Antibody Fv variants against a Pseudomonas TfoX N-terminal domain-containing protein

The target is a TfoX N-terminal domain-containing protein from Pseudomonas: MSSSREYLTFILDQLEPLGHLSNKRMFGCTGIYLNGLMFALIDSDNSIYVKSDADSVALFDAAECHPFTYRSRGREVALSYWSVPHSAVDDRDELLFWARRGVEAAVRGSHKV

The starting Fv, with VH and VL each numbered sequentially: VH: QVQLQESGPGLVKPSETLSLTCTVSGFSDKYHFYHWVRQAPGKGLEWLGVIYNEEIRHYNTPFTSRLTISVDTSKNQFSLKLSSVTAADTAVYYCARAAPRNRYHWGQGTLVTVSS VL: EIVLTQSPDFQSVTPKEKVTITCRASQSVSNSLHWYQQKPDQSPKLLIKHANQLMSGIPSRFSGSGSGTDFTLTINSLEAEDAATYYCQQGYSYPRTFGQGTKLEIK

This is the structural model for those sequences.
Amino acid sequence: MSSSREYLTFILDQLEPLGHLSNKRMFGCTGIYLNGLMFALIDSDNSIYVKSDADSVALFDAAECHPFTYRSRGREVALSYWSVPHSAVDDRDELLFWARRGVEAAVRGSHKV
Amino acid sequence: QVQLQESGPGLVKPSETLSLTCTVSGFSDKYHFYHWVRQAPGKGLEWLGVIYNEEIRHYNTPFTSRLTISVDTSKNQFSLKLSSVTAADTAVYYCARAAPRNRYHWGQGTLVTVSS
Amino acid sequence: EIVLTQSPDFQSVTPKEKVTITCRASQSVSNSLHWYQQKPDQSPKLLIKHANQLMSGIPSRFSGSGSGTDFTLTINSLEAEDAATYYCQQGYSYPRTFGQGTKLEIK
């Protein structure tokens, strides 16, 4: 019935080499965690985004990716998560390349005071 | 400044392999996407493929069996090989690099004619 | 494969007039839609990225709008130097694809 549940299961299977993953339903999307750190999310349209920061945002710009945005209280809000090329979803090695960038950004963010 | 320059034979016989090299001067950093695009005379732009992370490749569907894109980071070069060419492969071939901070660099293009 | 269809294919235009070019995608590309300008015997030049982000050095008479499947490039007051062929290109997924092109000529 729900393509979102099947998609989530597929993504988690693709990302299995990263380690033990967990997920949590959020406001209209699903967050994906490694070792308690959120590094990716899946929106309601089955698009995957990974965490970015100042060190990695340049990669996403060069790849022609776009930031995740959502509407809150009548305005558009951007998170520090950027799209993964949709074609990468079906290639485990390529998806892992992008996901690892998200994990690295999440780890860097966890060290800030 | 980064510059891209295509090089290779301007004339290739049918059924042979078209081989081009793009030299990237001004040395690029990591996070680069290397594309090939072509344009047949009087026609539109046709994306051929990309290589990034030295090993990750995507090819446009009609070319998946004939196209190879590779990179030699020690020489700041990436290359195109298109096998079993026909007259339909006659085009201007562009190399391009997508790089951080909105840097999109295109070579000037090189005409390759496929003719007996 | 995501097909991009531009309209019109060709337009002859008077200077200072407003020009609108559309690009329709066969499936959603979110805002990953880019506009290129190509003049005769030149490489393509990126004008607008991500539907509406004007590239540095591009005149403000150029603007872009849209998301999902329907996108528009607008030239608010056409200059003679704007005579060129315009392409949309999607960056949402591989393979990358271009629209078929829109040629603008000056009357």
């Amino acid at each position: 019935m729900s393509s979102s549940r099947e998609y989530l299961t597929f993504i988690l299977d693709q990302l299995e080499p990263l380690g033990h993953l967990s997920n949590k339903r959020m406001f209209g999307c699903t967050g994906i965690y490694l070792n308690g750190l959120m590094f990716a999310l899946i929106d309601s349209d089955n698009s995957i985004y990974v965490k970015s920061d100042a060190d990695s945002v340049a990669l996403f710009d060069a790849a022609e990716c776009h930031p995740f945005t959502y509407r809150s209280r009548g305005r558009e809000v951007a998170l520090s998560y950027w799209s993964v090329p949709h074609s990468a979803v079906d290639d485990r090695d390529e998806l892992l390349f992008w996901a690892r960038r998200g994990v690295e950004a999440a780890v860097r963010g966890s060290h800030k005071v | 400044q980064v510059q891209l320059q295509e090089s290779g034979p301007g004339l290739v016989k049918p059924s042979e392999t078209l081989s081009l090299t793009c030299t990237v001067s001004g040395f690029s950093d990591k996070y680069h996407f290397y594309h090939w695009v072509r344009q047949a005379p009087g026609k539109g732009l046709e994306w051929l493929g990309v290589i990034y992370n030295e090993e990750i490749r995507h090819y446009n569907t009609p070319f998946t069996s004939r196209l190879t894109i590779s990179v030699d980071t020690s020489k700041n070069q990436f290359s195109l090989k298109l096998s079993s060419v026909t007259a339909a492969d006659t085009a201007v071939y562009y190399c391009a690099r997508a790089a951080p901070r909105n840097r999109y660099h295109w070579g000037q293009g090189t005409l390759v004619t496929v003719s007996s | 494969e995501i097909v991009l269809t531009q309209s019109p294919d060709f337009q002859s235009v008077t200077p200072k007039e407003k020009v609108t070019i559309t690009c329709r995608a066969s499936q959603s590309v979110s805002n990953s839609l880019h506009w290129y300008q190509q003049k005769p015997d030149q490489s393509p030049k990126l004008l607008i990225k991500h539907a509406n982000q004007l590239m540095s050095g591009i005149p403000s008479r150029f603007s872009g709008s849209g998301s999902g499947t329907d996108f528009t490039l607008t030239i608010n007051s056409l200059e003679a130097e704007d005579a060129a062929t315009y392409y949309c290109q999607q960056g949402y997924s591989y393979p990358r694809t271009f629209g078929q092109g829109t040629k603008l000529e000056i009357k």

All structures and binding effects here are computational predictions, and none comes from an experiment.

Design 1 makes two substitutions in CDR-L3, VL S93G and Y94H. Relative to the start, the pair is predicted to be detrimental to binding. S93 originally rests against target H86 and S87, while Y94 touches S87 and hydrogen bonds to it through its own backbone. The variant cannot be placed reliably on the target, so its contacts are unknown. Glycine may loosen a loop that depends on backbone geometry. The start is kept.

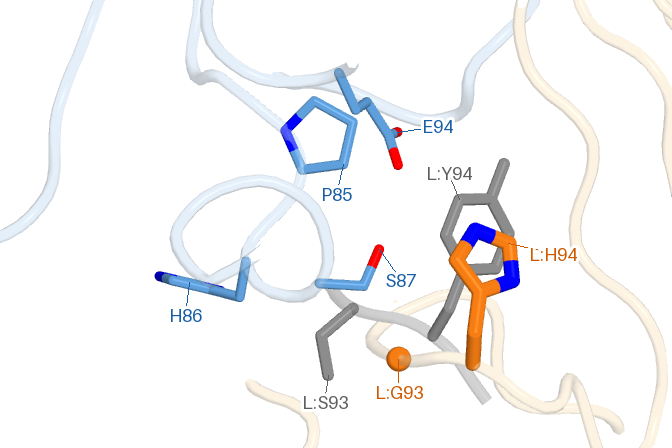
VL S93G and Y94H near target P85, H86, S87 and E94, with old side chains gray, new ones orange and target residues blue. Only one of the repeated predictions is pictured each time, with dashes for its possible hydrogen bonds; the discussion ignores those that don't recur across predictions.

Design 2 changes the same positions with VL S93R and Y94P. Its predicted affinity sinks below that of the start. Again, no dependable binding geometry emerges. Proline restricts the backbone and lacks an amide hydrogen, which could disrupt the bond to target S87, but the bulky arginine may also contribute. Neither is kept.

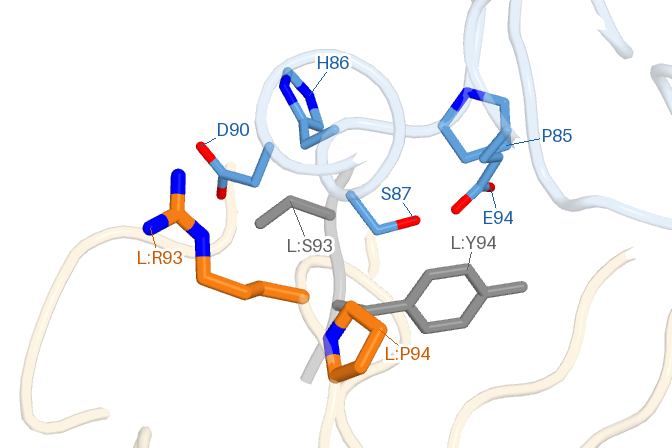
VL S93R and Y94P near target P85, H86, S87, D90 and E94.

Design 3 carries VH N102L in CDR-H3, under which the interface is expected to become neither stronger nor weaker. A backbone hydrogen bond to target D61 gives way to leucine packing against target E64. VH Y104 gains a hydrogen bond to E64, while VL H50 loses its bond to the E64 backbone. These exchanges may roughly cancel, and the start remains the best design so far.

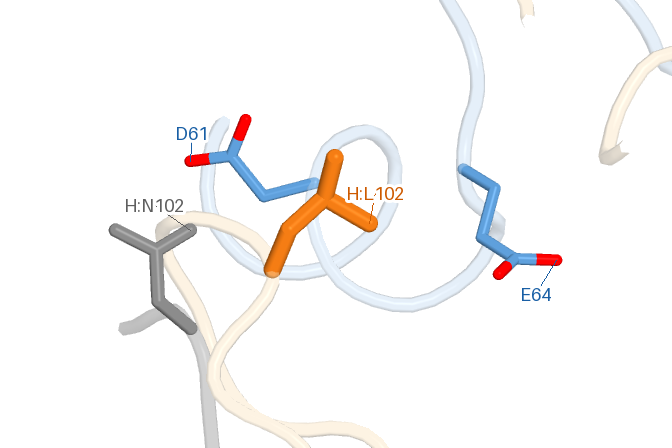
VH N102L beside target D61 and E64.

Design 4 combines VH Y31N, VH Y52R and VL R96I. The set is predicted to be highly detrimental relative to the start. Beforehand, VH Y31 lies against target L59, and VH Y52 contacts the target helix at E94, F97 and W98. VL R96 bonds to the backbone of target A63 and forms a salt bridge with target E64. With all these sites altered, the model finds no convincing complex. No single substitution can be blamed, and all are dropped.

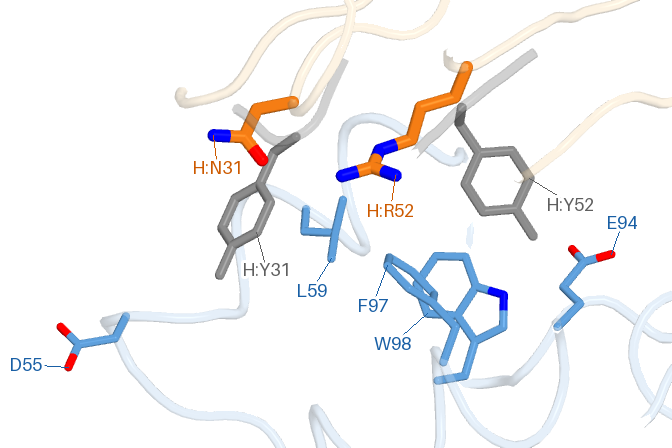
VH Y31N and Y52R with target D55, L59, E94, F97 and W98.

Design 5 introduces VL H34Y in CDR-L1. Its computed affinity stays about level with the start. Histidine touches and hydrogen bonds to target E64; tyrosine also touches it, but bonds to its backbone. Elsewhere, hydrogen bonds appear from VH Y104 to target E64 and from VL S93 to target S87, while VH N102 and VL K49 lose their polar links to target D61. The contacts seem redistributed without net benefit, and H34 stays.

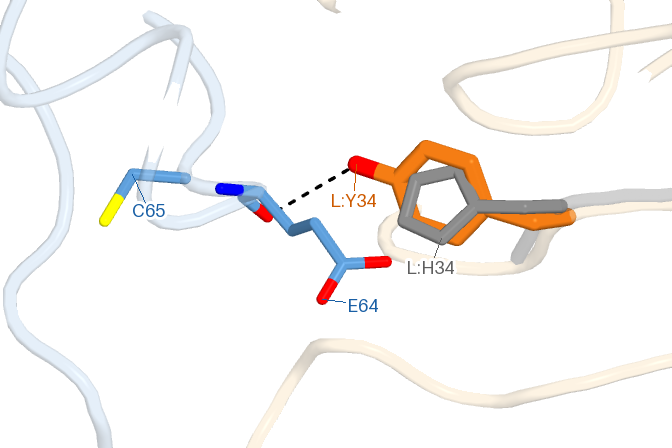
VL H34Y beside target E64 and C65.

Design 6 makes VH Y31D in CDR-H1, and the interface is predicted to become much stronger. Tyrosine touches only target L59, whereas aspartate fits against both A58 and L59 in that helix. CDR-H2 also changes its contacts: VH Y52 gives up hydrogen bonds to target E94 and W98 and reaches L59, VH E55 meets target F97, and VH I56 meets target W98. Since the aspartate forms no salt bridge, its smaller size may be what helps, letting the neighboring loop settle onto this hydrophobic surface. This becomes the best design so far.

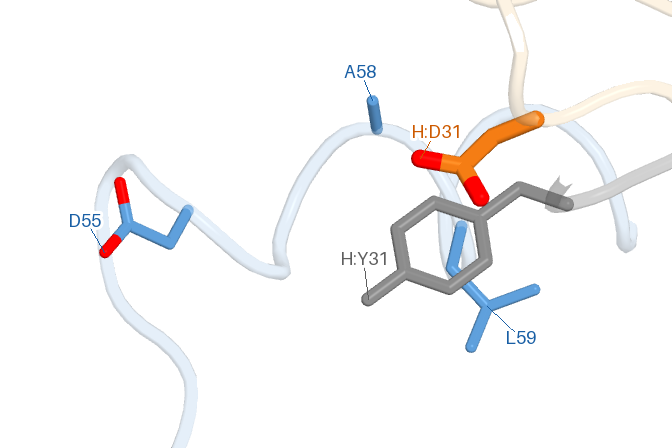
VH Y31D with target D55, A58 and L59.

Design 7 adds VL H50N and Y92H to design 6. The pair is predicted to be strongly detrimental to binding. H50, in CDR-L2, lies against target E64 and bonds to the backbone of target C65, but the shorter asparagine holds no lasting contact. In CDR-L3, H92 still touches target H86 but loses the backbone-to-backbone hydrogen bond, and VL S93 loses its bond to target S87. Either substitution could account for the decline, and neither is kept.

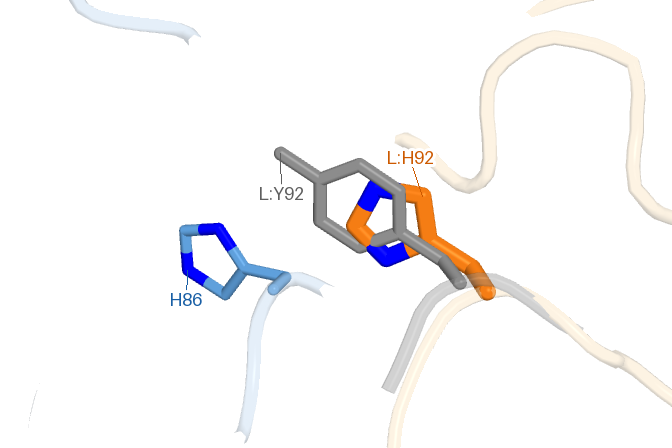
VL Y92H beside target H86.

Design 8 adds only VL R96L, in CDR-L3. Its predicted affinity falls far below that of the best design so far, and no trustworthy bound structure results. Leucine can reproduce neither the salt bridge with target E64 nor the side-chain hydrogen bond to the target A63 backbone. This acidic site appears to need the reach and positive charge of arginine, which is retained.

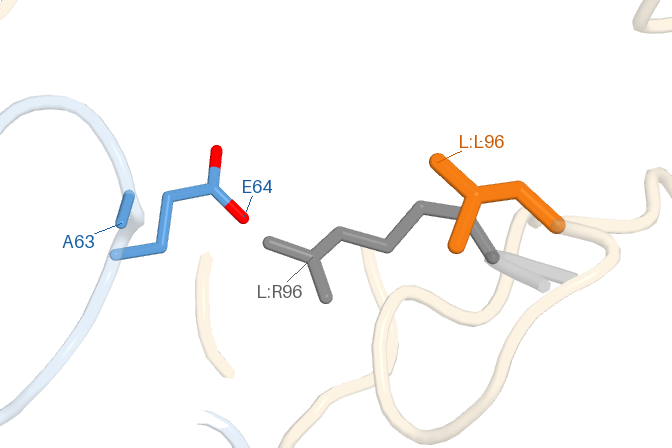
VL R96L beside target A63 and E64.

Design 9 pairs VH Y104K in CDR-H3 with VL G91S in CDR-L3. The interface is expected to become stronger than in design 6. Lysine replaces the tyrosine's hydrogen bond to target E64 with a salt bridge. Where glycine only grazes target A63 and E64, serine sits against E64 and bonds to its backbone. VL S32 also gains a bond to target H66, although VL K49 loses its salt bridge with target D61. Both substitutions plausibly suit E64, but their shares cannot be separated. Both are carried forward.

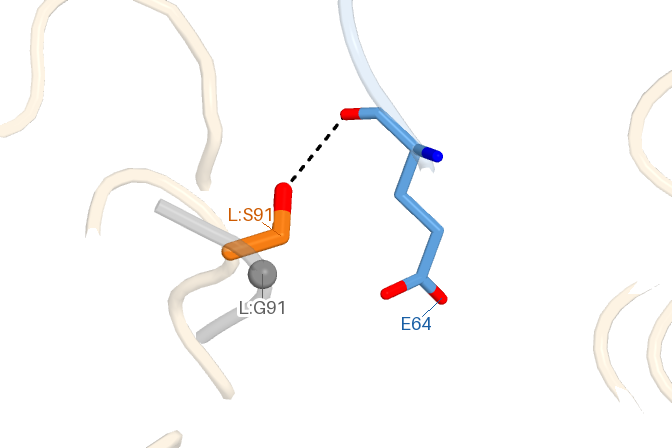
VL G91S beside target E64.

Design 10 introduces VH I56P in CDR-H2, which is predicted to be detrimental relative to design 9. Isoleucine spans target F97 and W98, while proline reaches only F97. VH E55 also loses touch with F97, and the bond from VL S32 to target H66 disappears. Poorer coverage of the aromatic pair is a likely cause, perhaps together with a constrained backbone. I56 stays.

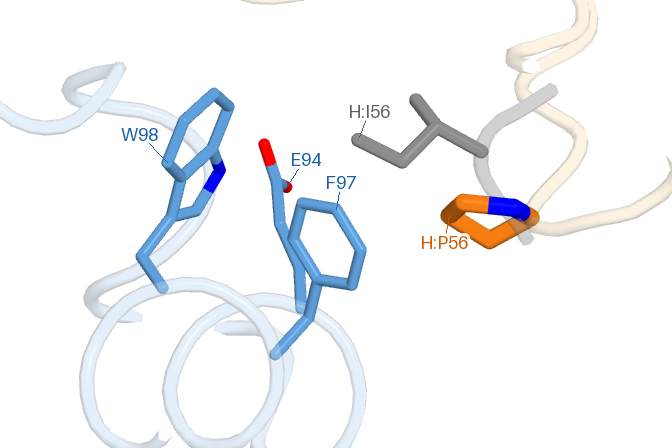
VH I56P with target E94, F97 and W98.

Design 11 carries VH A98I in CDR-H3. Its modelled affinity stays about level with the best design so far. Alanine hardly reaches target A62 and E64, and isoleucine packs against both, but VL S91 loses its bond to the E64 backbone. The added packing may merely offset that loss, and design 9 is retained.

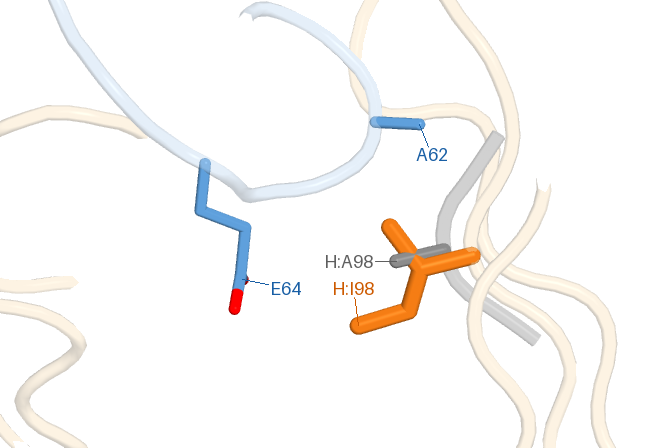
VH A98I beside target A62 and E64.

Design 12 combines VH Y34D, P100A and K104Y. Under these substitutions, the interface is predicted to become stronger. In CDR-H3, P100 contacts target A58 and A62, whereas alanine contacts A58 and D61. The restored Y104 lies against target E64 in place of the lysine salt bridge, so that bridge appears dispensable. Position 34, in CDR-H1, has no persistent target contact with either side chain. Removing proline may let CDR-H3 adjust to the helix, but the contacts do not clearly explain the gain. All three are kept in the new best design so far.

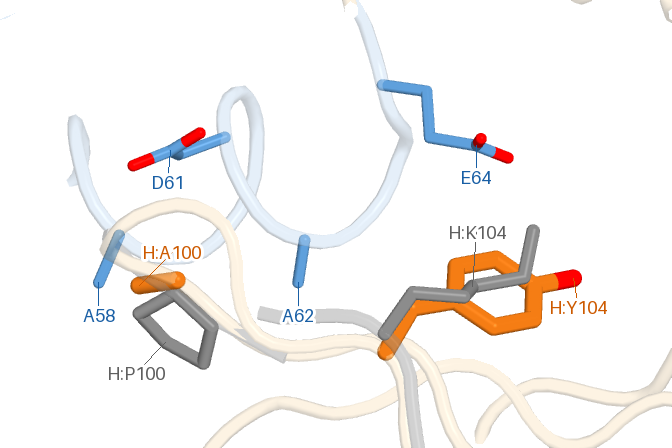
VH P100A and K104Y with target A58, D61, A62 and E64.

Design 13 makes VH F33L in CDR-H1. Relative to design 12, it is expected to be highly detrimental to binding. Phenylalanine bridges two target helices, touching L59, A62 and A63 on one and W98 on the other. Leucine keeps only the alanines. CDR-H2 also rearranges: VH Y52 leaves target L59 for E94 and W98, VH E55 loses target F97, and VH I56 loses target W98. Hydrophobicity alone seems insufficient here without the breadth of the ring. F33 stays.

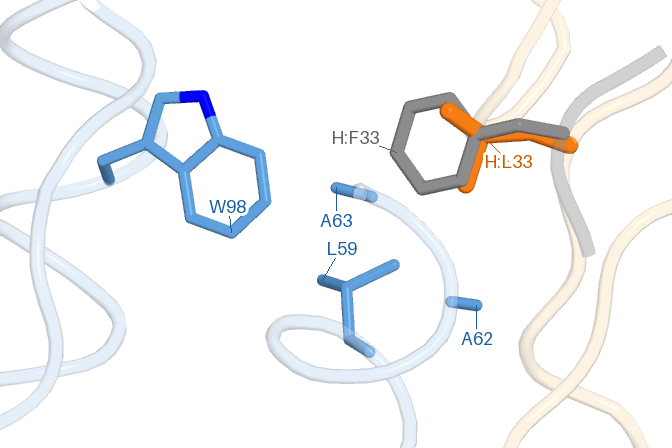
VH F33L with target L59, A62, A63 and W98.

Design 14 combines VH A100V with VL S91G and R96P. Its predicted affinity drops far below that of the best design so far. The replaced residues contact target A58 and D61 from VH, and target A63 and E64 from VL; the new complex is too uncertain to interpret. Given design 8, losing arginine could be enough to explain the result, although the other substitutions may add to it. None is kept.

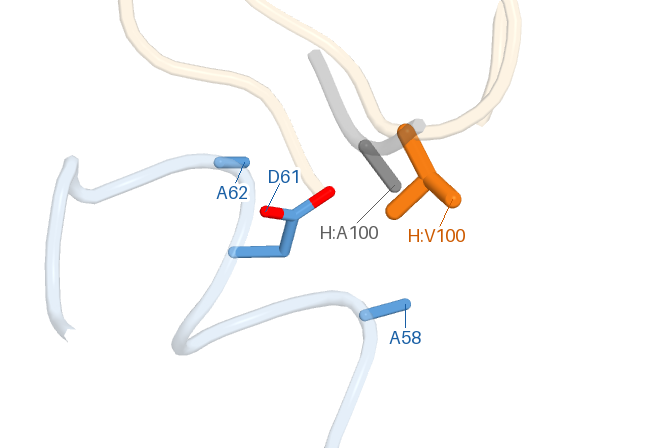
VH A100V with target A58, D61 and A62.

Design 15 brings together VH A98Y, VH R101G and VL S91G. The modelled interface becomes neither stronger nor weaker. A98 only brushes target A62, while tyrosine rests against target E64. G101 preserves the arginine's backbone hydrogen bond to target D61, an interaction that needs no side chain. VL G91 loses the serine's bond and most of its contact with E64, for which the tyrosine may compensate. Design 12 is retained.

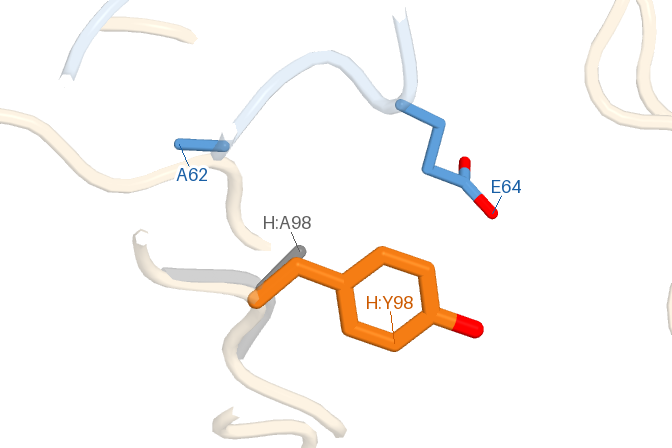
VH A98Y beside target A62 and E64.

Design 16 carries VL S91A and Y92Q. Relative to the best design so far, the pair is predicted to be neutral for binding. Alanine still touches target E64 but loses the bond to its backbone, while VL H34 gains a bond to E64. Glutamine keeps the packing and backbone-to-backbone bond with target H86 and adds a side-chain bond to it. This suggests that backbone pairing matters more at VL 92 than an aromatic ring does. Neither substitution is carried forward.

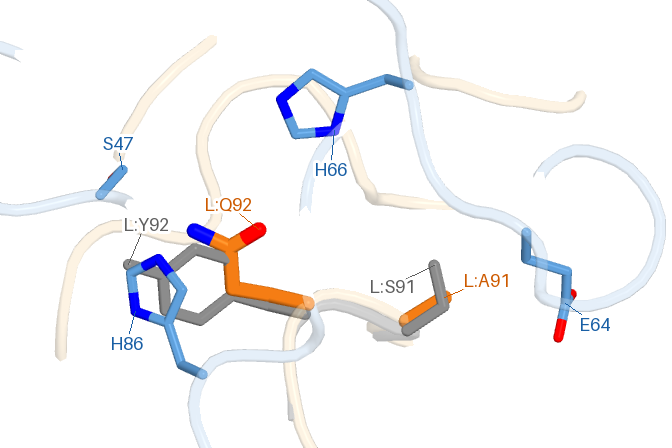
VL S91A and Y92Q with target S47, E64, H66 and H86.

Design 12 is the best overall, with a confidently modelled interface and far better predicted binding than the start. It carries VH Y31D, Y34D and P100A and VL G91S, with VH 104 back at tyrosine.

Its sequence is: VH: QVQLQESGPGLVKPSETLSLTCTVSGFSDKDHFDHWVRQAPGKGLEWLGVIYNEEIRHYNTPFTSRLTISVDTSKNQFSLKLSSVTAADTAVYYCARAAARNRYHWGQGTLVTVSS VL: EIVLTQSPDFQSVTPKEKVTITCRASQSVSNSLHWYQQKPDQSPKLLIKHANQLMSGIPSRFSGSGSGTDFTLTINSLEAEDAATYYCQQSYSYPRTFGQGTKLEIK

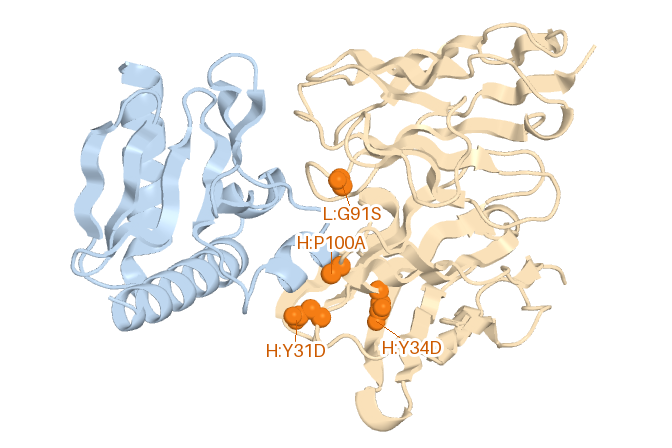
The whole final complex, with the target pale blue, the binder pale orange and side chains that differ from the start as orange spheres.

The predictions favor a binder that covers the hydrophobic surface formed by target L59, A62, A63, F97 and W98. That means a broad aromatic side chain at VH 33, with isoleucine preferred to proline at VH 56. Beside target A58 and L59, aspartate at VH 31 is strongly favored over tyrosine. Alanine at VH 100, aspartate at VH 34 and serine at VL 91 are supported only as parts of combinations.

On the polar side, the predictions favor arginine at VL 96, paired with target E64 and the A63 backbone. They also favor keeping histidine at VL 50 against the target backbone around E64, and a CDR-L3 shape that lets VL 92 to 94 hydrogen bond to target H86 and S87. VH 98, 101, 102 and 104 and VL 34 and 91 appear more tolerant, and extra bulk at VH 98 brings no evident gain. The clearest things to avoid are removing the VL R96 charge and shrinking VH F33. Changes that put asparagine at VL 50, histidine at VL 92, glycine or arginine at VL 93, or histidine or proline at VL 94 are also disfavored, though each is seen only alongside another substitution.